Designing a minibinder against 6-carboxy-5,6,7,8-tetrahydropterin synthase

The surface that this binder covers on 6-carboxy-5,6,7,8-tetrahydropterin synthase consists mainly of two stretches of strand, one at the start of the target's chain and another that leads into a helix. The binder, 64 residues long, lays its third strand along the first stretch and brings its sixth strand up to the second. Nothing here is measured in a lab: the structures and the outcomes are all computed predictions.

Target sequence: MFRITKEFHFSASHQLKDLPADHQCARLHGHNYIVEVELAGEELNEHGFVRDYHELAPLKRYIDDSFDHRHLNDVLGHDMVTAERLAKHFYDWCKERLPETSAVRVSETAKTWAEYRPAVQP

Starting binder: GRYELVNAYIKEIDGEKWVVVVLRDKDGSLLKVYVKNDSDFTVIVKENEIIIIFEDGTIVTIPN

Predicted structure:
């Protein structure tokens, strides 16, 4: 059993519009986001990997093209783009393309992380 | 090679020992490789590959 994780970075703004107006996070603000994708497997491929990590280049392009230097409320069409919502968004994107995707974690501050890790599917 | 070896260490996850190898990509982002193995290990950095060799005979190869 083994795991592989790869980090991706972007900077973006958001506004948590459903919070009370006097809440700090209800105002427009930005973060330097870190997205960490985890792939997991029981067996190595013929080259010693769960997945060739070159298969993550499309995710880097997606982040660079659609998220970096953007306003996340517009990107996702949502009034509450939390780190947890981002983690699920990127998990769903990765899982469709890379079946070995086991979790995605997102950090807004490099100190705390929101993780999306679904239960093992039957 | 693409990666610089930053660190390699043993971490306990759910009561089991894992070897963690930390590599830095050219853009500064990290690639981490976790291998569930409780034996001693060596990391060899070559031009085109990085190799983790365990005393139990397990070998893990990472393209570099």
């Amino acid at each position: 059993m083994f795991r592989i994780t790869k980090e991706f970075h972007f900077s973006a703004s958001h506004q948590l519009k459903d919070l009370p107006a006097d809440h700090q996070c209800a105002r427009l603000h930005g973060h330097n986001y870190i997205v960490e994708v985890e792939l997991a497997g029981e067996e190595l491929n013929e080259h010693g990997f769960v997945r060739d990590y070159h298969e993550l280049a499309p995710l880097k392009r997606y982040i660079d093209d659609s998220f970096d230097h953007r306003h996340l409320n517009d990107v996702l069409g949502h009034d509450m783009v939390t780190a947890e919502r981002l983690a699920k968004h990127f998990y769903d994107w990765c899982k469709e393309r890379l079946p070995e995707t086991s979790a995605v974690r997102v950090s807004e501050t490099a100190k705390t992380w929101a993780e999306y890790r679904p239960a093992v599917q039957p | 090679g693409r990666y610089e070896l930053v660190n390699a260490y043993i971490k306990e996850i759910d009561g089991e020992k894992w070897v963690v190898v930390v590599l830095r990509d050219k853009d500064g982002s990290l690639l981490k490789v976790y291998v569930k193995n409780d034996s001693d290990f060596t990391v060899i950095v070559k031009e085109n590959e990085i190799i983790i060799i365990f005393e139990d005979g397990t070998i893990v190869t990472i393209p570099n």

Each candidate carries substitutions made in the running best, which is initially the starting binder.

Should I prioritize Y3L with P63M when choosing which binders to make? Binder Tyr3, in a loop, and Pro63, in the sixth strand, both rest against target Tyr53, to which Pro63 also makes a backbone hydrogen bond.

Result: Yes, predicted binding rises greatly, and this becomes the running best. Leu3 still touches target Tyr53, while Met63 lies against target Val50, Arg51 and Asp52 and pairs its backbone with Arg51 and Tyr53. Proline has no backbone NH to donate, so replacing it plausibly extends the strand pairing, though Y3L may share the credit.

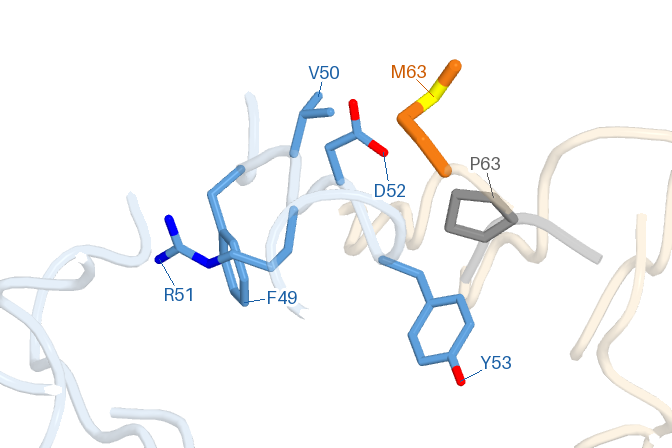
P63M beside target Phe49 to Tyr53, with the old side chain gray, the new one orange and target residues blue. Dashes in these pictures mark polar contacts in a single prediction; the discussion ignores those that don't recur across predictions.

Would you expect D25T, S29R and L31M to loosen the binder's hold? Binder Asp25, in the second strand, forms a salt bridge with target Lys6. In the third strand, Ser29 hydrogen-bonds to that lysine and Leu31 nestles against target Ile4, Lys6 and Tyr53.

Result: Yes, the predicted hold loosens sharply, with no reliable binding position. Removing an acid and adding an arginine near a lysine may turn attraction into repulsion.

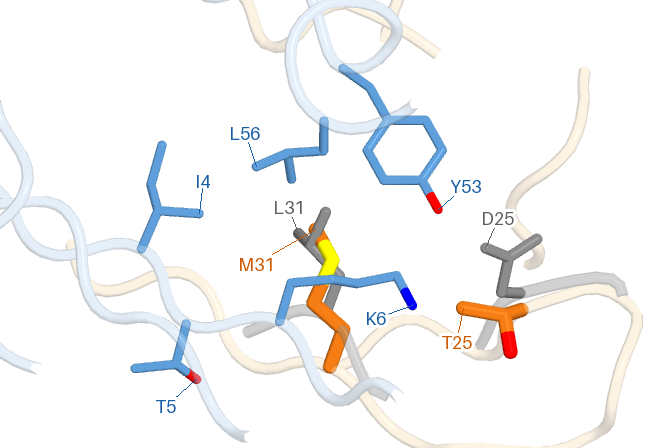
L31M and D25T overlaid on the earlier pose, near target Ile4, Lys6 and Tyr53.

Are V60N and I62D favourable or unfavourable for binding? In the binder's sixth strand, Val60 leans on target Phe49, and Ile62 grazes target Ile4, Arg51 and Tyr53.

Result: Strongly unfavourable in the prediction, which leaves the binder's placement uncertain. Polar side chains probably pay a price for shedding water against this largely hydrophobic patch.

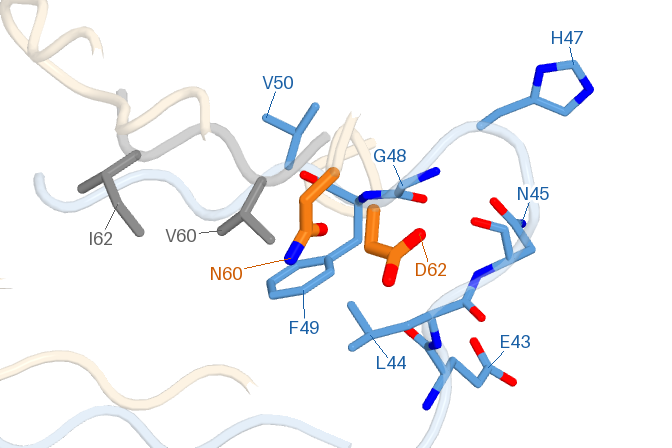
I62D and V60N overlaid on the earlier pose, near target Leu44, Phe49 and Val50.

Should I prioritize Y34W with T61Y? Binder Tyr34 pairs backbones with target Arg3 and rests against it, while Thr61 pairs with target Phe49 and Arg51 and touches Val50.

Result: No, predicted binding falls. Trp34 adds a hydrogen bond to target Thr5, but Tyr61 now pairs with target Gly48 and Val50, and binder Leu31 and Val33 lose target Ile4. The slipped strand alignment may cost more than the new contacts return.

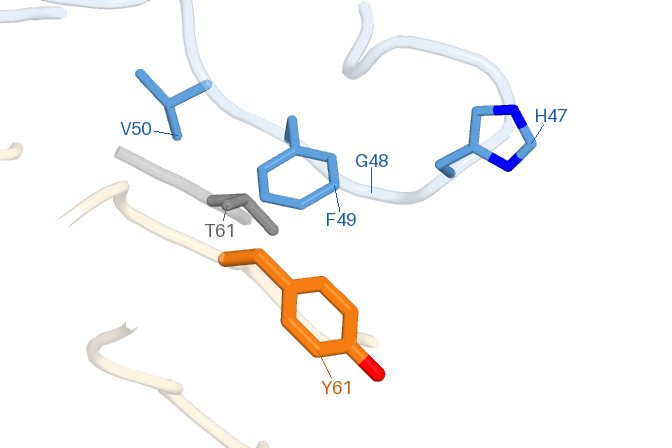
T61Y beside target His47, Gly48, Phe49 and Val50.

Would you expect D25L, L30P and I62L to loosen the hold? Binder Asp25 bonds to target Lys6 and Tyr53, Leu30 pairs backbones with target Glu7, and Ile62 makes only glancing contact.

Result: Yes, the computed hold is far weaker, and no dependable complex emerges. Proline likely disrupts the strand pairing, and leucine at 25 cannot form a salt bridge.

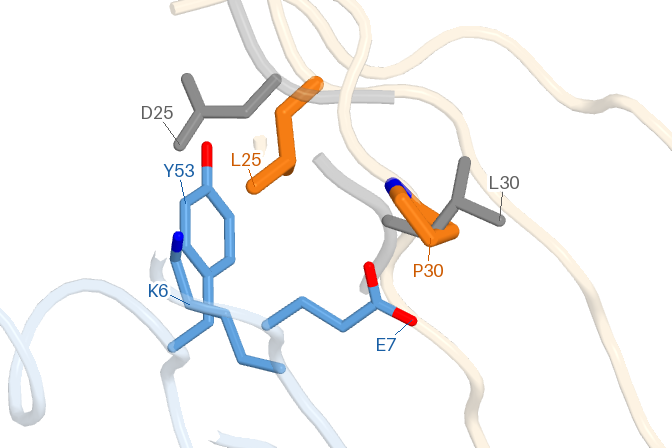
D25L and L30P with target Lys6, Glu7 and Tyr53.

Are W18I and I59F favourable or unfavourable? Binder Trp18, in the second strand, covers target Met1 and Phe2, and Ile59 pairs backbones with target Phe49.

Result: Very unfavourable for predicted binding. The binder shifts, Ile18 finds no lasting contact, and Phe59 only brushes target Gly48 and Phe49. Isoleucine may be too small to replace the tryptophan ring, though the lost pairing at 59 could matter as much.

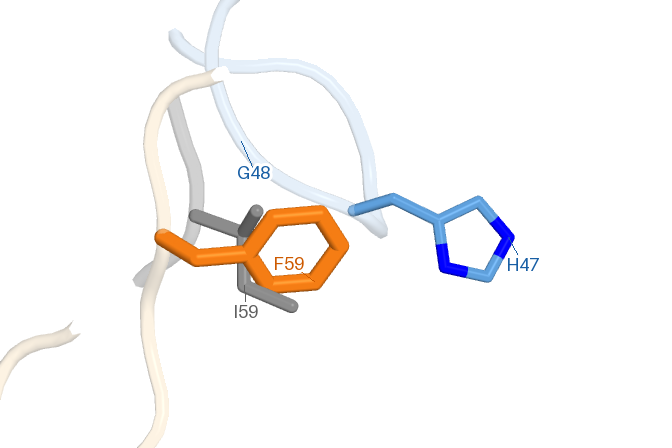
I59F beside target His47 and Gly48.

Should I prioritize S29D, L30H and K32R? Along the binder's third strand, Ser29 touches target Lys6 and Glu7, Leu30 pairs with and leans on Glu7, and Lys32 pairs backbones with target Thr5.

Result: Yes, predicted binding rises, making this the running best. Asp29 hydrogen-bonds to target His9, His30 to target Glu7, and Arg32 forms salt bridges with target Glu7 and Glu36, all with the backbone pairing intact. Together these polar matches seem to outweigh placing Asp29 near the like-charged Glu7.

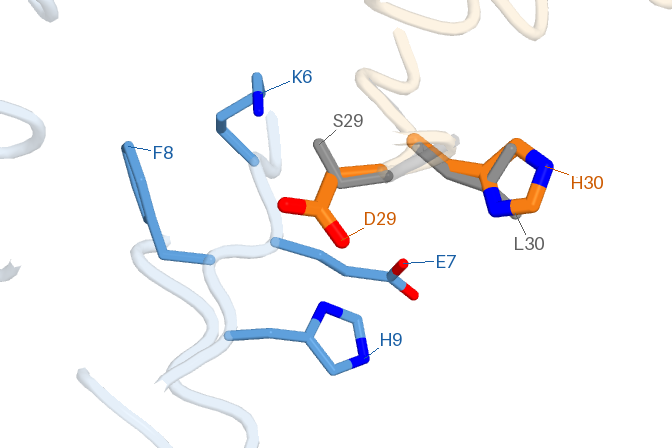
S29D and L30H beside target Lys6, Glu7, Phe8 and His9.

Would you expect L3Y and K36Y to loosen the hold? Binder Leu3 sits against target Tyr53, and Lys36 touches target Met1 and pairs with its backbone.

Result: Yes, the predicted hold weakens greatly, with no clear binding arrangement. The rings may crowd these sites, but the starting binder accommodates Tyr3, so the cause is uncertain.

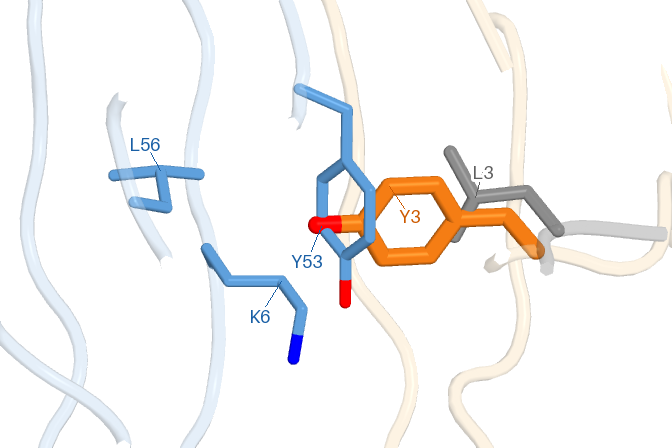
L3Y overlaid on the earlier pose, near target Lys6, Tyr53 and Leu56.

Are R2K and D27L favourable or unfavourable? Both lie in binder loops, where Arg2 skims target Tyr53 and His54, and Asp27 forms a salt bridge with target Lys60.

Result: Neither; the prediction looks neutral, and the running best stays. Lys2 has no lasting contact and Leu27 just reaches target Lys60, suggesting that this salt bridge contributes little.

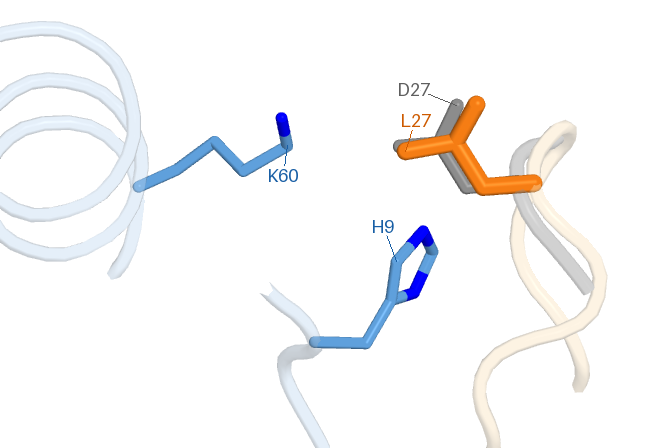
D27L with target His9 and Lys60.

Should I prioritize D27H with L31Y? Binder Asp27 pairs its charge with target Lys60, and Leu31 fits among target Ile4, Lys6 and Tyr53.

Result: No, predicted binding drops steeply. His27 touches target Lys60, and Tyr31 keeps the leucine's partners and adds target Leu56, but binder Val33, Ile59 and Thr61 each lose a contact. Since the salt bridge seems dispensable, the likelier cause is the larger ring pushing the surfaces apart.

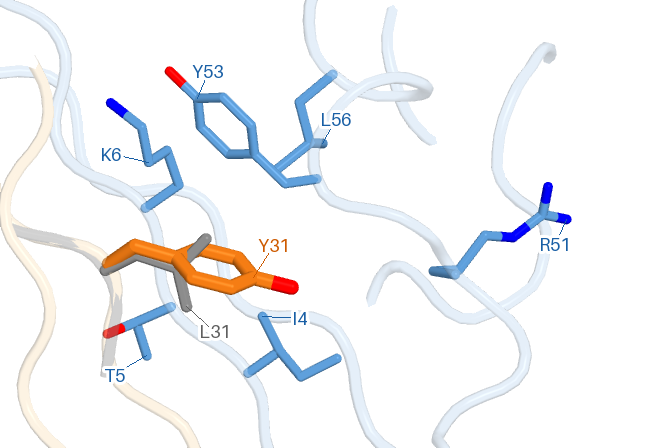
L31Y among target Ile4, Lys6, Tyr53 and Leu56.

Would you expect D27R, Y34R and V35I to loosen the hold? Binder Asp27 bridges to target Lys60, Tyr34 lies along target Arg3, and Val35 lightly meets target Met1 and Leu44.

Result: Yes, the modelled hold is much looser, and the binder has no settled position. Each new arginine would face a positive target residue, so repulsion is a reasonable guess.

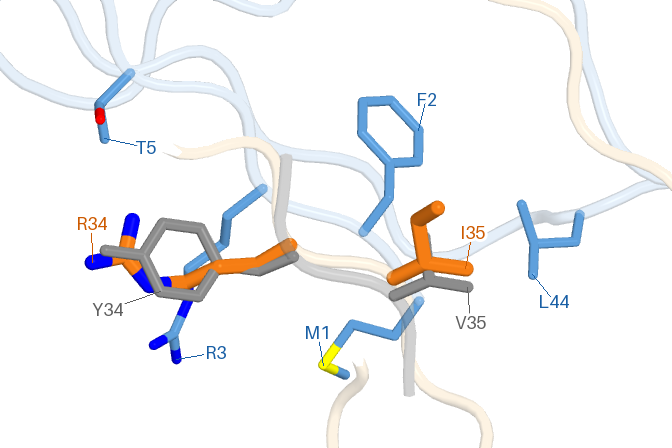
Y34R and V35I overlaid on the earlier pose, near target Met1, Arg3 and Leu44.

Are R2L, H30Y and I59V favourable or unfavourable? Binder Arg2 grazes target Tyr53 and His54, His30 hydrogen-bonds to target Glu7, and Ile59 pairs backbones with target His47 and Phe49.

Result: Neither; predicted binding is about the same, and the candidate is not kept. Leu2 settles against target Tyr53 and His54, Tyr30 trades a side-chain bond for packing on target Glu7, and Val59 pairs only with target Phe49. Small gains and losses may cancel.

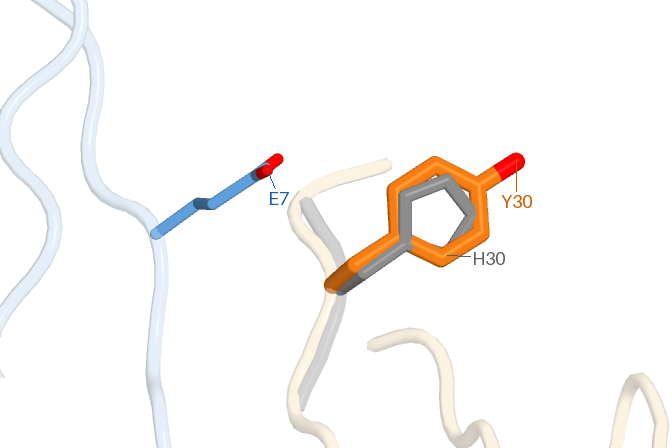
H30Y beside target Glu7.

Should I prioritize D29H, K36T and T58H? Binder Asp29 contacts target Glu7, Phe8 and His9, Lys36 pairs with target Met1, and Thr58 skims target Leu44, His47 and Gly48.

Result: No, computed binding falls a long way, and the complex is poorly defined. Both ends of the binder's third strand may be disturbed, but no contacts show which substitution is responsible.

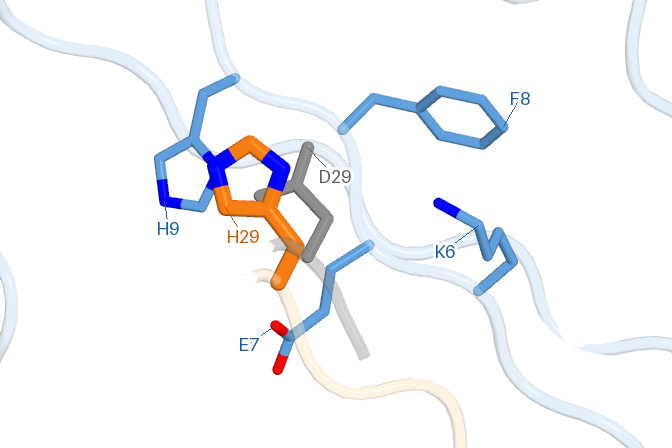
D29H overlaid on the earlier pose, near target Glu7, Phe8 and His9.

Would you expect D29S, R32I and N64W to loosen the hold? Binder Asp29 bonds to target His9, Arg32 bridges to target Glu7 and Glu36, and the terminal Asn64 brushes target Tyr53.

Result: Yes, the predicted hold loosens. Ser29 keeps the bond to target His9 and Trp64 makes little contact, while Ile32 retains only its backbone pairing. The missing salt bridges probably contribute, as may binder Leu3 and Leu31 leaving target Tyr53, even though binder Ile62 packs more closely.

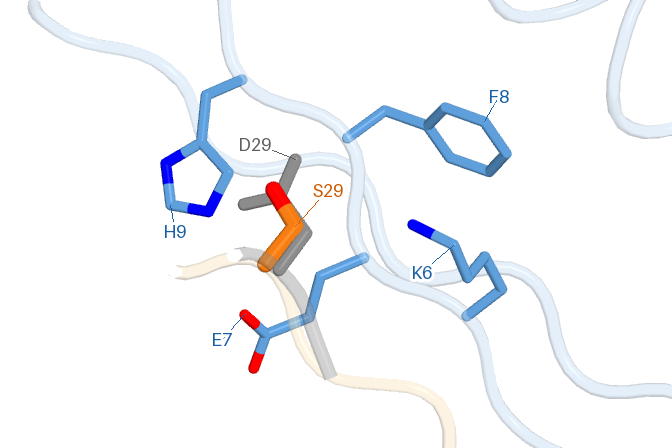
D29S beside target Glu7, Phe8 and His9.

Are L3Y and D29I favourable or unfavourable? Binder Leu3 touches target Tyr53, and Asp29 hydrogen-bonds to target His9.

Result: Highly unfavourable by prediction, with no trustworthy placement. Isoleucine cannot make the hydrogen bond that serine and aspartate both offer. Tyr3 again accompanies a large loss, so either substitution could be at fault.

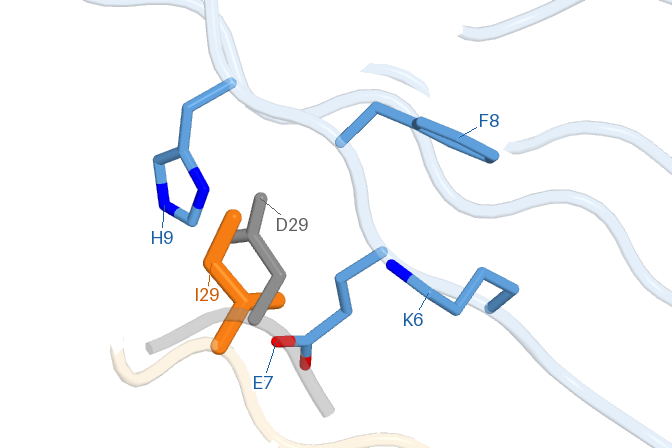
D29I overlaid on the earlier pose, near target Lys6 to His9.

Should I prioritize H30K, L31I and K36H? Binder His30 bonds to target Glu7, Leu31 contacts target Ile4, Lys6 and Tyr53, and Lys36 lies against target Met1.

Result: No, predicted binding falls heavily. His36 preserves the old contacts, but Lys30 keeps only backbone pairing with target Glu7, and Ile31 loses target Ile4. Isoleucine branches closer to the backbone than leucine and may fit this site less well.

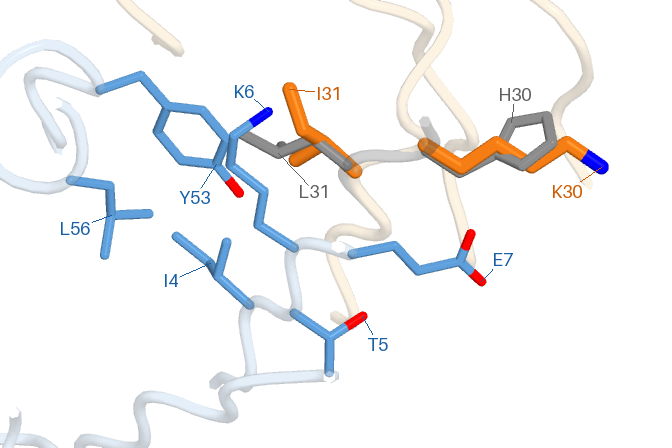
L31I and H30K near target Ile4, Lys6, Glu7 and Tyr53.

Would you expect L31K and K36M to loosen the hold? Binder Leu31 sits among target Ile4, Lys6 and Tyr53, and Lys36 pairs with target Met1.

Result: Yes, the expected hold is far weaker, and no convincing pose appears. Lys31 would put a charge in a hydrophobic site beside target Lys6, which seems the likelier problem.

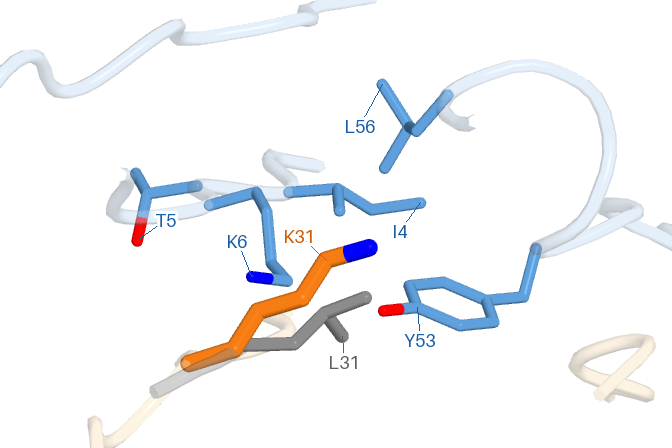
L31K overlaid on the earlier pose, near target Ile4, Lys6 and Tyr53.

Are L3K, W18L and V60F favourable or unfavourable? Binder Leu3 rests on target Tyr53, Trp18 on target Met1 and Phe2, and Val60 on target Phe49.

Result: Strongly unfavourable for computed binding, with the binder's position unresolved. Changing the charge or size of these hydrophobic residues together probably spoils their fit.

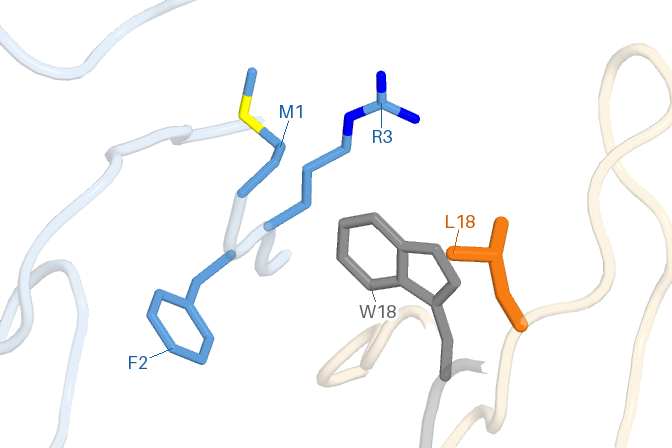
W18L with target Met1, Phe2 and Arg3.

Should I prioritize Y34P with V60R? Binder Tyr34 pairs backbones with target Arg3, and Val60 lies against target Phe49.

Result: No, predicted binding is much lower, without a reliable complex. Proline likely breaks the strand pairing, while arginine brings charge to a hydrophobic contact.

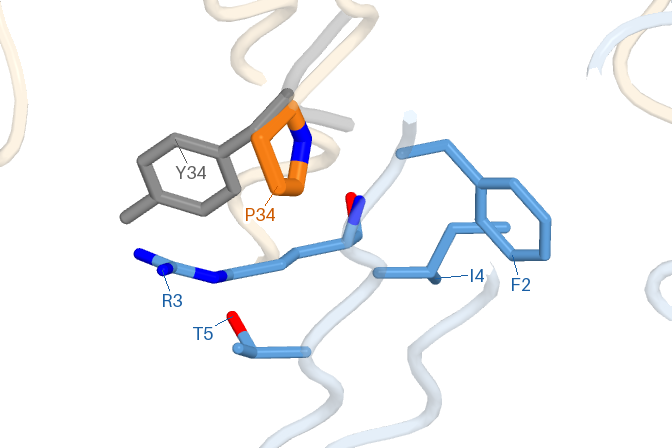
Y34P overlaid on the earlier pose, near target Phe2 to Thr5.

The best design overall carries Y3L, P63M, S29D, L30H and K32R. It is predicted to bind far better than the starting binder, and its interface is modelled with confidence.

Final binder: GRLELVNAYIKEIDGEKWVVVVLRDKDGDHLRVYVKNDSDFTVIVKENEIIIIFEDGTIVTIMN

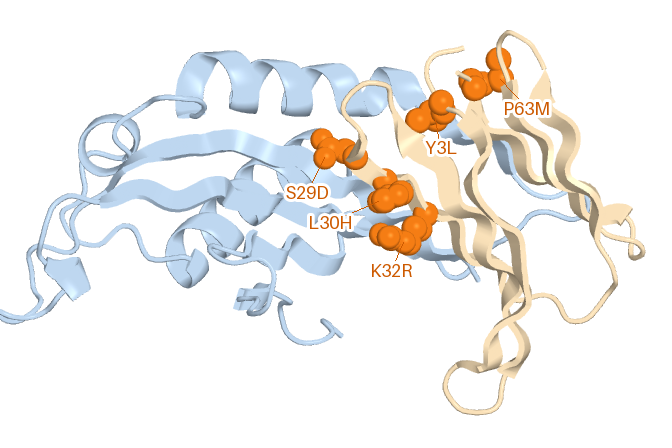
The final complex, with the target pale blue, the binder pale orange and side chains that differ from the start as orange spheres.

The predictions favor a binder that pairs backbones with both target stretches. Binder positions 30, 32, 34 and 36 run along target Glu7, Thr5, Arg3 and Met1, while positions 59, 61 and 63 run along target His47 to Tyr53. Hydrophobic side chains of fitting size support this pairing: Leu31 among target Ile4, Lys6 and Tyr53, Trp18 over target Met1 and Phe2, Val60 on target Phe49, Leu3 on target Tyr53 and Met63 against target Val50.

On the polar part of the surface, they favor an acid at binder position 25 for target Lys6, hydrogen-bonding side chains at 29 and 30 for target His9 and Glu7, and arginine at 32 for target Glu7 and Glu36. Binder positions 2 and 27 tolerate some change, and 30 also accepts tyrosine. Because substitutions always come in groups here, each single-position preference is an inference. The predictions argue against proline in the paired strands, polar or charged groups on the hydrophobic patch, positive charges facing target Arg3 or Lys6, and bulky rings at 31 or 61 that add contacts at the expense of the existing strand pairing.